Changes to a nanobody modelled against a YlxQ family protein

The target was a YlxQ family RNA-binding protein from Bacillales.

Target sequence: MKVGREKWISLLGLAARARELVSGEELVINDIRRKNVYLVLISADASAATAKKIQDKCQHYDIPYKVGADRFVLGSAIGKAERVVIGVKSKGFAGKISDLMDQ

Starting nanobody, numbered sequentially along the chain: QVQLVESGGGLVRPGGSLRLSCAASGSTSSIFLMGWYRQAPGKQRELVARIYDKGTTEYADSVKGRFTISRDNAKNAVYLQMNSLKPEDTAVYYCNALLLTEEGEEYWGQGTQVTVSS

The two are predicted to dock like this:
């Protein structure tokens, strides 16, 4: 079956293979505080509480965030069952992922 | 769809320089980044440097200030200028390309040996 994936989801998978991601709420928050991430992705199906918590941290530390896909799509893209929050540790990957999501 | 061929490896004394080349052929228009990794005996393959389609670069901390990655778009080639070489730089160096397709594709070269030794 030929089912096209959005390019930013494929790029997220490439970033995972390049070891340029951190995932999971606690680990991502830690890297936000260290300014060790350049983009945070939040699944569209995140609880309101989780989404607000992550967004507030991003705003406080001046880290951009985007909302997209669901936890299963995000998880599958990076070799996990599901993920609600992912941080991108590379400026190059972060910039391109963000650009593709804005299209 | 993409083939990568490295060249320029060899034996050099500490403090010396080498320039690695990687020529890409095939469907190169989808390349998002190219880079160099290295693997020393008994160690895991590690990133050395990347250059993105828009020209930005990233380096491992261990090589910053000594190595420079560059690109020649007309030749579909990337280069790694390695200065102030140290014995710990001894490794097989691999060219890598990531293609931004719907599937996301990764290609590797065969590797070129760099040996830094008296």
């Amino acid at each position: 079956m030929k089912v096209g994936r959005e390019k930013w989801i494929s790029l997220l998978g490439l970033a995972a293979r390049a070891r340029e991601l951190v995932s999971g709420e606690e680990l991502v928050i830690n890297d936000i505080r260290r300014k060790n991430v350049y983009l945070v992705l939040i699944s569209a199906d995140a609880s309101a509480a989780t989404a607000k918590k992550i967004q507030d941290k991003c705003q406080h530390y001046d880290i951009p965030y985007k909302v997209g896909a669901d936890r299963f799509v995000l998880g599958s893209a990076i070799g996990k069952a599901e993920r609600v929050v992912i941080g991108v540790k590379s400026k190059g990957f972060a910039g391109k992922i963000s650009d593709l999501m804005d299209q | 769809q993409v083939q990568l061929v490295e060249s320029g490896g060899g034996l050099v004394r500490p403090g010396g320089s080498l320039r690695l080349s990687c020529a890409a052929s095939g469907s190169t228009s989808s390349i998002f980044l190219m880079g160099w990794y290295r693997q020393a005996p008994g160690k895991q393959r590690e990133l050395v440097a990347r250059i993105y389609d828009k020209g930005t670069t990233e380096y491992a901390d261990s090589v910053k200030g000594r190595f420079t990655i560059s690109r020649d778009n007309a030749k579909n080639a990337v280069y790694l200028q390695m200065n102030s070489l140290k014995p710990e730089d001894t490794a097989v160096y691999y060219c890598n390309a990531l293609l931004l397709t719907e599937e996301g594709e990764e290609y590797w070269g065969q590797g070129t040996q760099v040996t830094v030794s008296s």

The structures and binding effects described here were all predicted, so they are plausible estimates rather than measurements.

The first design, p.Arg50Tyr + p.Leu100Ser, was predicted to be strongly deleterious. In the starting nanobody, Arg50 of CDR2 formed a salt bridge with target Glu20, while Leu100 of CDR3 lay against the target's Lys7, Leu11, Lys96 and Leu100. The variant could not be placed reliably. Losing either the charge pair or the hydrophobic packing could have been responsible, and the starting sequence remained the incumbent.

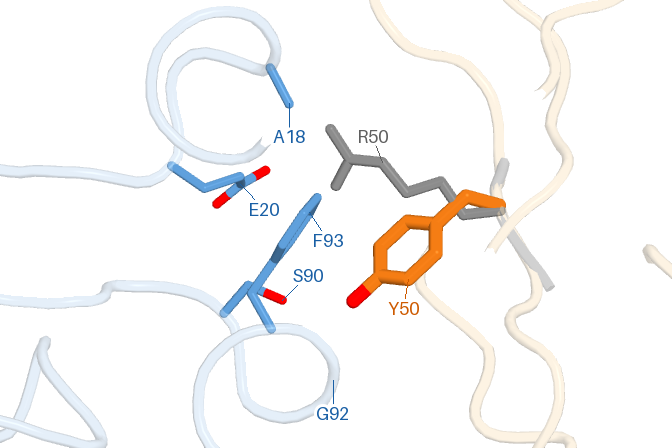
p.Arg50Tyr laid onto the earlier pose near target Glu20 and Phe93, with the old side chain gray, the new one orange and target residues blue. Each close-up shows one of several predicted models, with close polar atoms joined by dashes; only those that persist from model to model count as bonds in the text.

The change p.Glu102Gln was predicted to be neutral and was not kept. Both versions of this CDR3 residue touched target Gly4 and hydrogen-bonded to target Ser10 through the backbone, contacts that seemed not to need a negative charge.

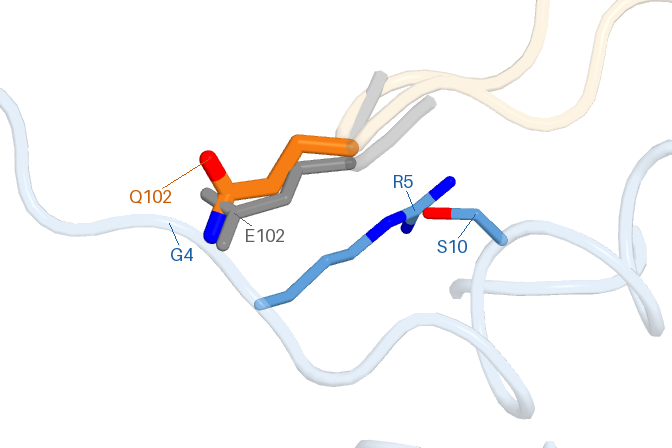
p.Glu102Gln beside target Gly4, Arg5 and Ser10.

With p.Glu58Thr + p.Glu103Gln, the modelled interaction became much weaker. Glu58 in CDR2 had hydrogen-bonded to target Ser90 and the backbone of target Gly92, whereas Glu103 in CDR3 only grazed target Ser10. No dependable complex emerged. The short, uncharged threonine was the likelier cause, though it was not tested alone.

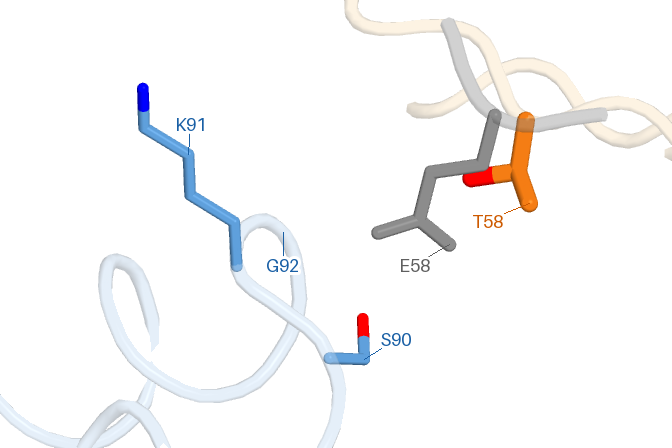
p.Glu58Thr beside target Ser90, Lys91 and Gly92.

The pair p.Glu58Asp + p.Glu106Lys was also predicted to be highly deleterious, and its placement was uncertain. Aspartate kept the charge but, being one methylene shorter, may not have reached target Ser90 and Gly92. Lysine at 106 also put a positive charge in CDR3 where glutamate had brushed target Arg17, so repulsion was another possibility.

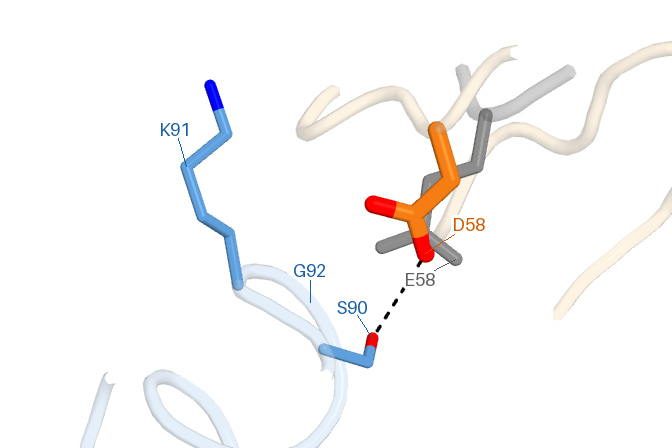
p.Glu58Asp beside target Ser90, Lys91 and Gly92.

Combining p.Tyr52Leu + p.Leu98Tyr + p.Leu100Val greatly weakened the modelled interaction. Tyr52 in CDR2 had rested on target Gly92 and hydrogen-bonded to Ser90, and Leu98 in CDR3 had packed against target Leu14 and Phe93. The design removed a ring at 52, added bulk at 98 and shortened the side chain at 100. Any of these could have spoiled the fit, and no convincing binding mode remained.

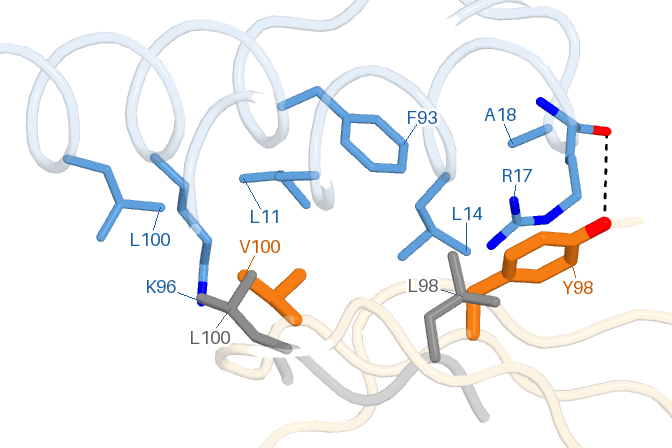
p.Leu100Val and p.Leu98Tyr among target Leu11, Leu14, Phe93 and Lys96.

For p.Tyr52Phe + p.Glu106Met, the modelled interaction got stronger. Phe52 gave up the hydrogen bond to target Ser90 but packed against target Phe93 as well as Gly92. Met106 settled on target Leu14, where glutamate had made only a glancing contact with Arg17. Both changes added nonpolar contact, which plausibly suited this hydrophobic patch, and the design became the incumbent.

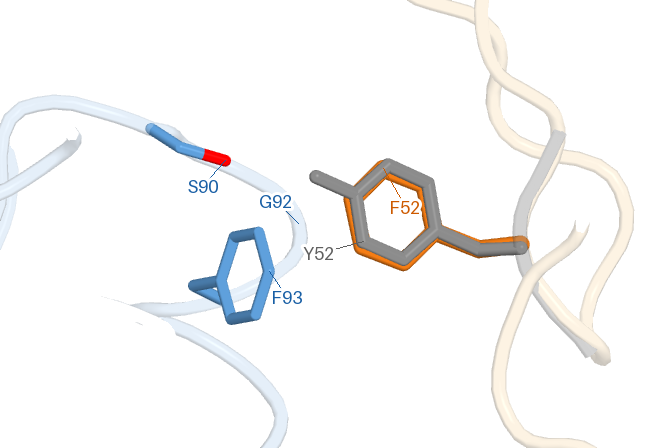
p.Tyr52Phe beside target Ser90, Gly92 and Phe93.

A large deleterious effect was predicted for p.Phe32Leu + p.Phe52Ser. Phe32 in CDR1 had contacted target Leu11, Phe93 and Lys96, while Phe52 covered target Gly92 and Phe93. The variant had no trustworthy position on the target, perhaps because two rings around Phe93 had been removed at once.

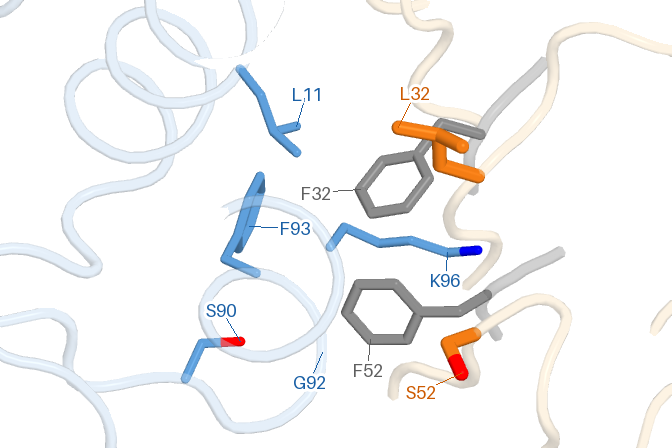
p.Phe32Leu and p.Phe52Ser near target Leu11, Gly92, Phe93 and Lys96.

The modelled interaction was much weaker with p.Phe52Gln + p.Met106Tyr, and the complex was poorly defined. Glutamine offered a polar amide to target Gly92 and Phe93 in place of a flat hydrophobic face. Tyrosine may also have been too bulky and rigid for the spot where methionine met target Leu14.

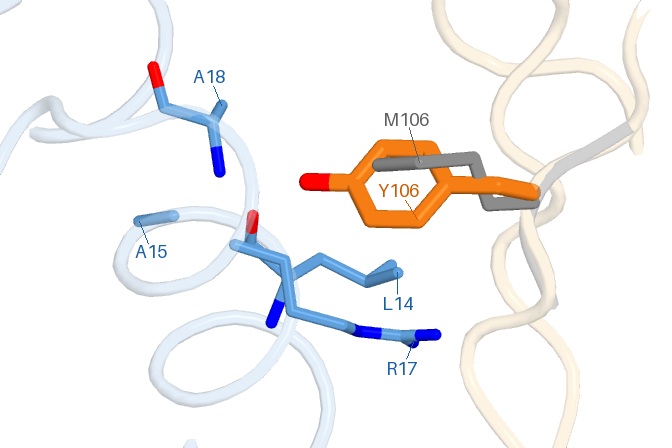
p.Met106Tyr laid onto the earlier pose near target Leu14, Arg17 and Ala18.

The design p.Leu33Asp + p.Phe52Asn + p.Glu105Leu was predicted to be deleterious. Leu33 in CDR1 had packed on target Phe93, which aspartate scarcely reached, and Asn52 only skimmed target Gly92. Leu105 in CDR3 stayed marginal, near target Leu14 and Arg17. Binder Arg50, Thr56 and Glu58 picked up packing, but binder Leu100 lost target Lys96 and Leu100, and Met106 lost target Leu14. The polar replacements probably loosened the hydrophobic centre.

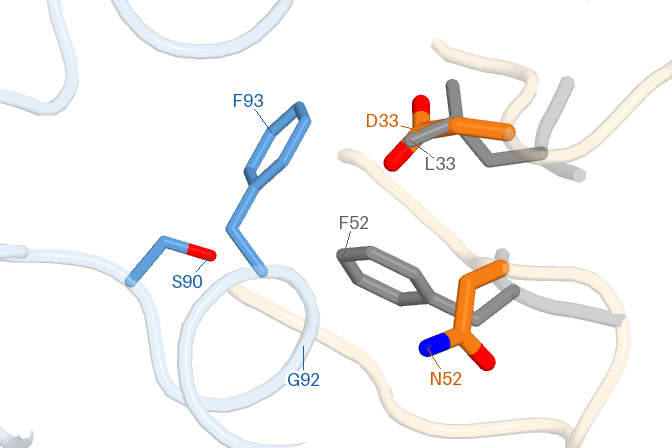
p.Phe52Asn and p.Leu33Asp near target Ser90, Gly92 and Phe93.

With p.Arg50Gly + p.Lys54Asp + p.Leu98Thr, the modelled interaction weakened sharply and no reliable arrangement was found. Glycine could not replace the salt bridge to target Glu20. Lys54 in CDR2 had paired with target Asp99, so aspartate risked repulsion, and threonine offered target Leu14 and Phe93 less hydrocarbon than leucine. Their separate costs could not be distinguished.

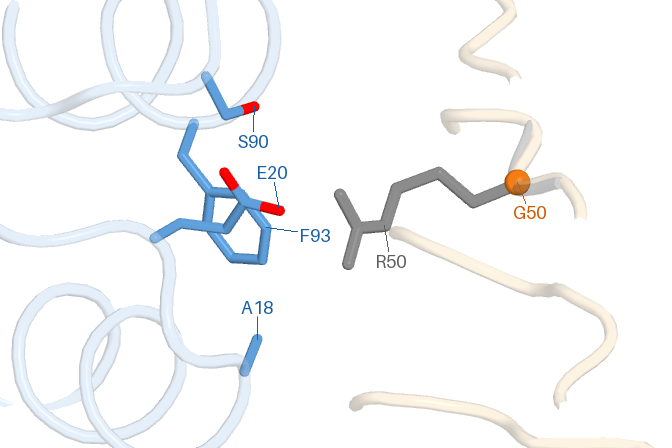
p.Arg50Gly laid onto the earlier pose near target Glu20, Ser90 and Phe93.

The single change p.Leu100Ile was predicted to be beneficial and gave the new incumbent. Isoleucine touched the same target residues as leucine: Lys7, Leu11, Lys96 and Leu100. Nearby, the backbone hydrogen bond to target Ser10 passed from binder Glu102 to Thr101, and a close approach between the like charges of binder Glu58 and target Glu20 disappeared. Branching nearer the backbone may have seated CDR3 better at no cost in hydrophobic volume.

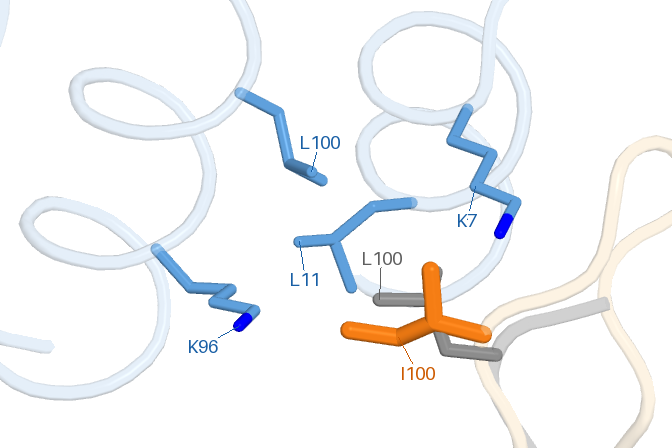
p.Leu100Ile among target Lys7, Leu11, Lys96 and Leu100.

Introducing p.Thr28Ile + p.Ile31Leu + p.Leu98Met strengthened the modelled interaction, and all three changes were carried forward. CDR1 positions 28 and 31 had no persistent target contact before or after. Met98 packed on target Leu14 and Phe93 as leucine had, and binder Glu58 again came close to target Glu20. The flexible methionine may have fitted better, or CDR1 may have helped indirectly, but the contacts did not explain the gain.

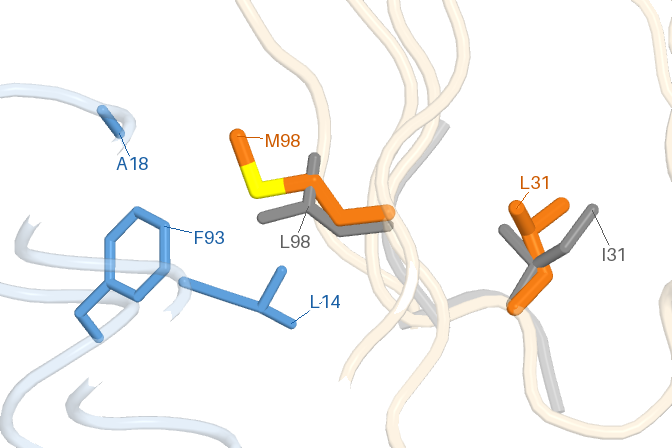
p.Leu98Met and p.Ile31Leu, shown with target Leu14, Ala18 and Phe93.

The predicted effect of p.Phe52Tyr + p.Thr56Tyr was neutral, leaving the incumbent in place. Tyr52 regained the hydrogen bond to target Ser90 and stayed on Gly92, but gave up packing against Phe93. Position 56 in CDR2 made no lasting target contact as either residue, so its new ring apparently had little to offer.

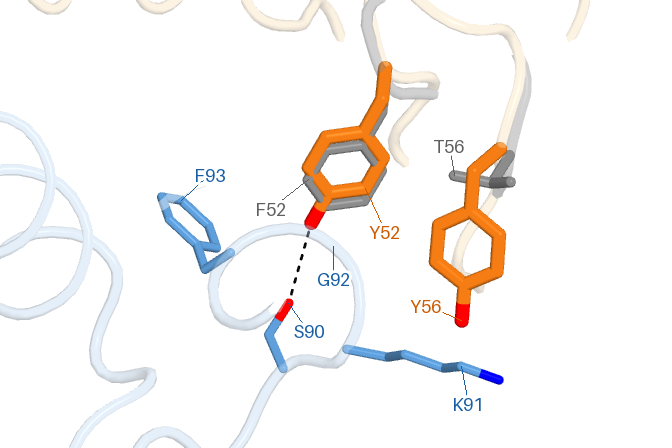
p.Phe52Tyr and p.Thr56Tyr, shown with target Ser90, Lys91, Gly92 and Phe93.

The combination p.Phe32Ile + p.Arg50Asp + p.Phe52Ser was predicted to be severely deleterious. The nanobody adopted a different pose, in which Asp50 paired with target Arg19 instead of Glu20. Ile32 touched target Glu20 and Phe93, having left Leu11 and Lys96, and Ser52 merely brushed target Arg19. The new salt bridge apparently could not compensate for losing the old one and two aromatic rings.

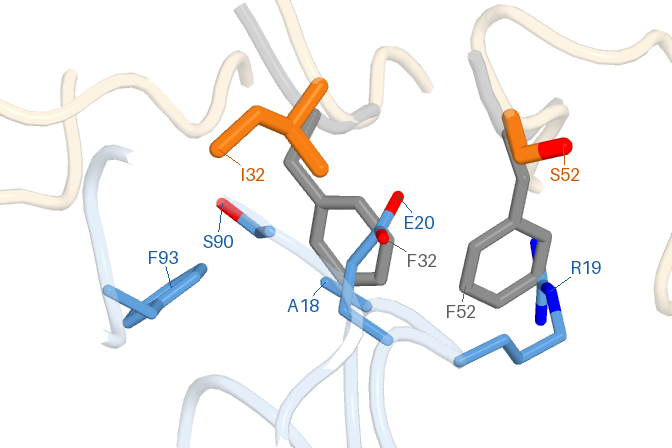
p.Phe32Ile and p.Phe52Ser near target Arg19, Glu20 and Phe93, with the old binder laid onto the variant's pose.

For p.Phe52Thr + p.Gly104Ile, the modelled interaction was far weaker, with no credible placement. Threonine again removed the ring from target Gly92 and Phe93. Gly104 in CDR3 had lightly touched target Ser10, Leu14 and Arg17, and isoleucine may have crowded that surface or restricted a turn that needed glycine's flexibility.

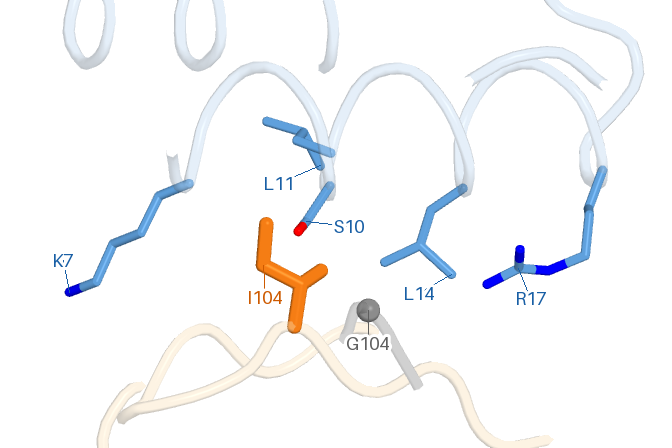
p.Gly104Ile near target Ser10, Leu14 and Arg17.

On its own, p.Asp53Leu was predicted to be strongly deleterious. Asp53 in CDR2 had formed a salt bridge with target Lys96, whereas leucine found no stable partner. The neighbouring bridge between binder Lys54 and target Asp99 vanished too. This suggested that the aspartate both supplied a charge pair and held the loop in position for another.

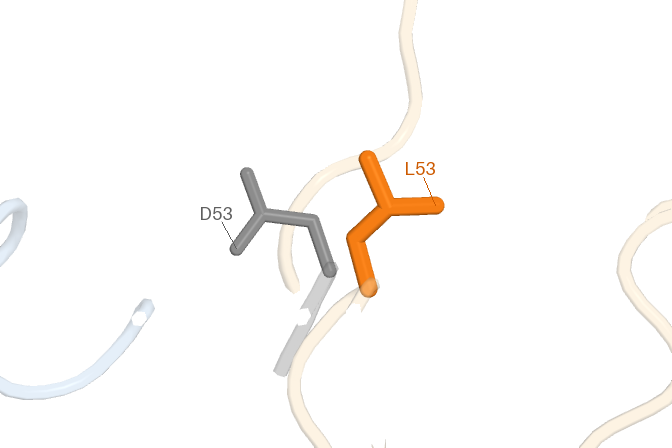
p.Asp53Leu, with the old binder laid onto the variant's pose and no target residue close enough to be drawn.

The modelled interaction became considerably weaker with p.Phe32Tyr + p.Thr101Arg + p.Glu102Lys. Tyr32 kept its packing on target Leu11, Phe93 and Lys96 and added a hydrogen bond to the Gly92 backbone, while binder Arg50 gained contact with target Phe93. Arg101 only grazed target Lys7, and the backbone bond to target Ser10 moved to Lys102. These contacts did not account for so large a loss. Two new positive charges near target Arg5 and Lys7 were a plausible cause, as was burial of the tyrosine hydroxyl.

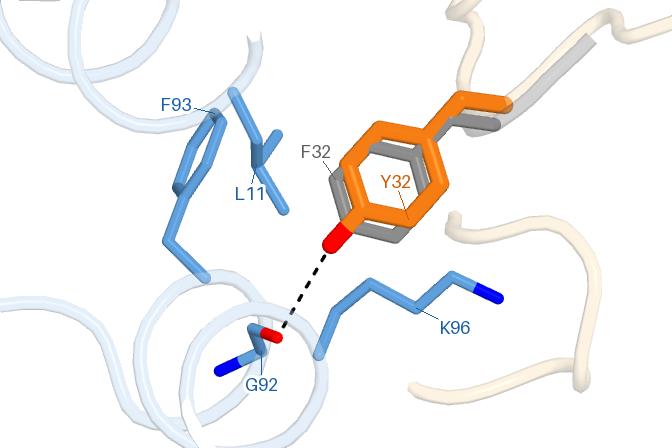
p.Phe32Tyr among target Leu11, Gly92, Phe93 and Lys96.

Tested alone, p.Phe52Tyr was predicted to be neutral and was not adopted. It again traded packing on target Phe93 for a hydrogen bond to target Ser90. The two rings thus seemed interchangeable, which pointed to Met106 as the likelier source of the gain from p.Tyr52Phe + p.Glu106Met, although the surrounding sequence had since changed.

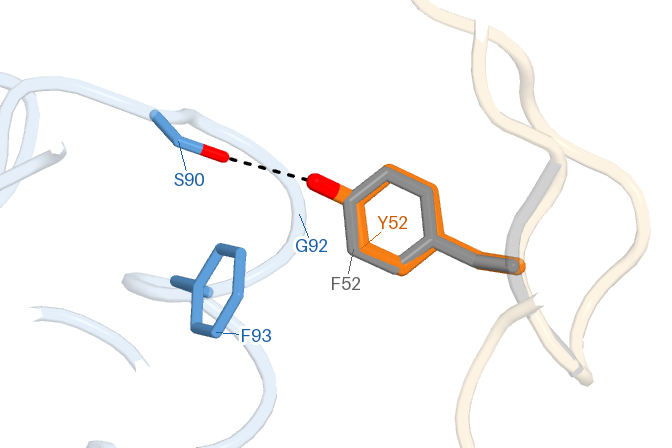
p.Phe52Tyr beside target Ser90, Gly92 and Phe93.

The design p.Leu33Trp + p.Arg50Asn made the modelled interaction much weaker. Trp33 still packed on target Phe93, but Asn50 had no consistent contact in place of the salt bridge to target Glu20, and binder Lys54 lost its bridge to target Asp99. The missing arginine was a likely cause, though the bulky tryptophan could also have displaced CDR2.

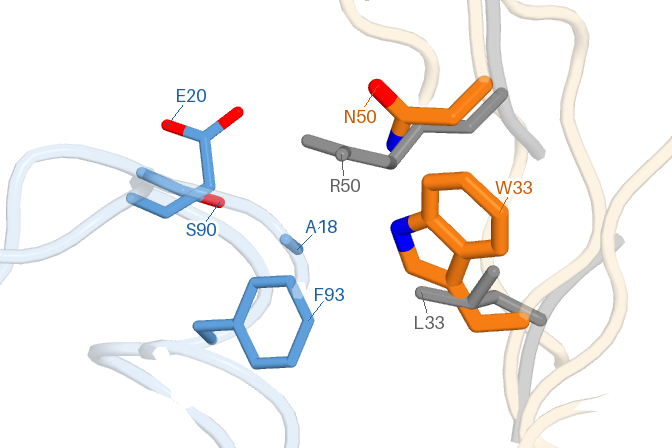
p.Arg50Asn and p.Leu33Trp near target Glu20, Ser90 and Phe93.

The best design overall therefore carried p.Thr28Ile + p.Ile31Leu + p.Tyr52Phe + p.Leu98Met + p.Leu100Ile + p.Glu106Met. Its modelled interaction was much stronger than that of the starting nanobody, and its interface was predicted with confidence.

Final sequence: QVQLVESGGGLVRPGGSLRLSCAASGSISSLFLMGWYRQAPGKQRELVARIFDKGTTEYADSVKGRFTISRDNAKNAVYLQMNSLKPEDTAVYYCNAMLITEEGEMYWGQGTQVTVSS

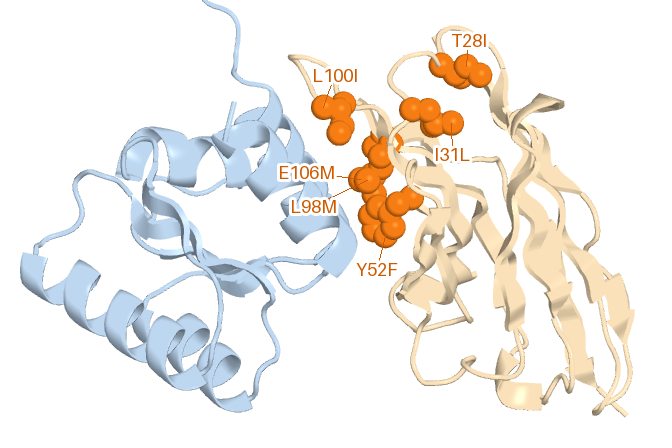
The whole final complex, with the target pale blue, the binder pale orange and side chains that differ from the start as orange spheres.

Taken together, the predictions favored hydrophobic cover over target Leu11, Leu14 and Phe93, supplied by binder Phe32, Leu33, Phe52, Met98, Ile100 and Met106. Position 52 accepted phenylalanine or tyrosine, while every design without a ring there fared worse, always alongside other changes. Isoleucine was preferred to leucine at 100, the only gain traced to a single change. Methionine appeared to suit 98 and 106, although each arrived with other changes.

Around that centre, the predictions favored complementary charges, with binder Arg50 facing target Glu20, Asp53 facing Lys96 and Lys54 facing Asp99. The evidence was most direct for Asp53. They also favored keeping the long glutamate at 58, which hydrogen-bonded to target Ser90 and the Lys91 and Gly92 backbone despite lying near Glu20. At the edges of the final interface, binder Glu103 paired with target Lys2, and binder Thr101 and framework Arg45 made backbone hydrogen bonds to target Ser10 and Arg19, respectively.

Judging mostly from combined changes, the predictions argued against small or polar residues at the hydrophobic positions, added bulk at 98, 104 or 106, removing or reversing the CDR2 charges, and adding positive charge to CDR3 near the target's lysines and arginines.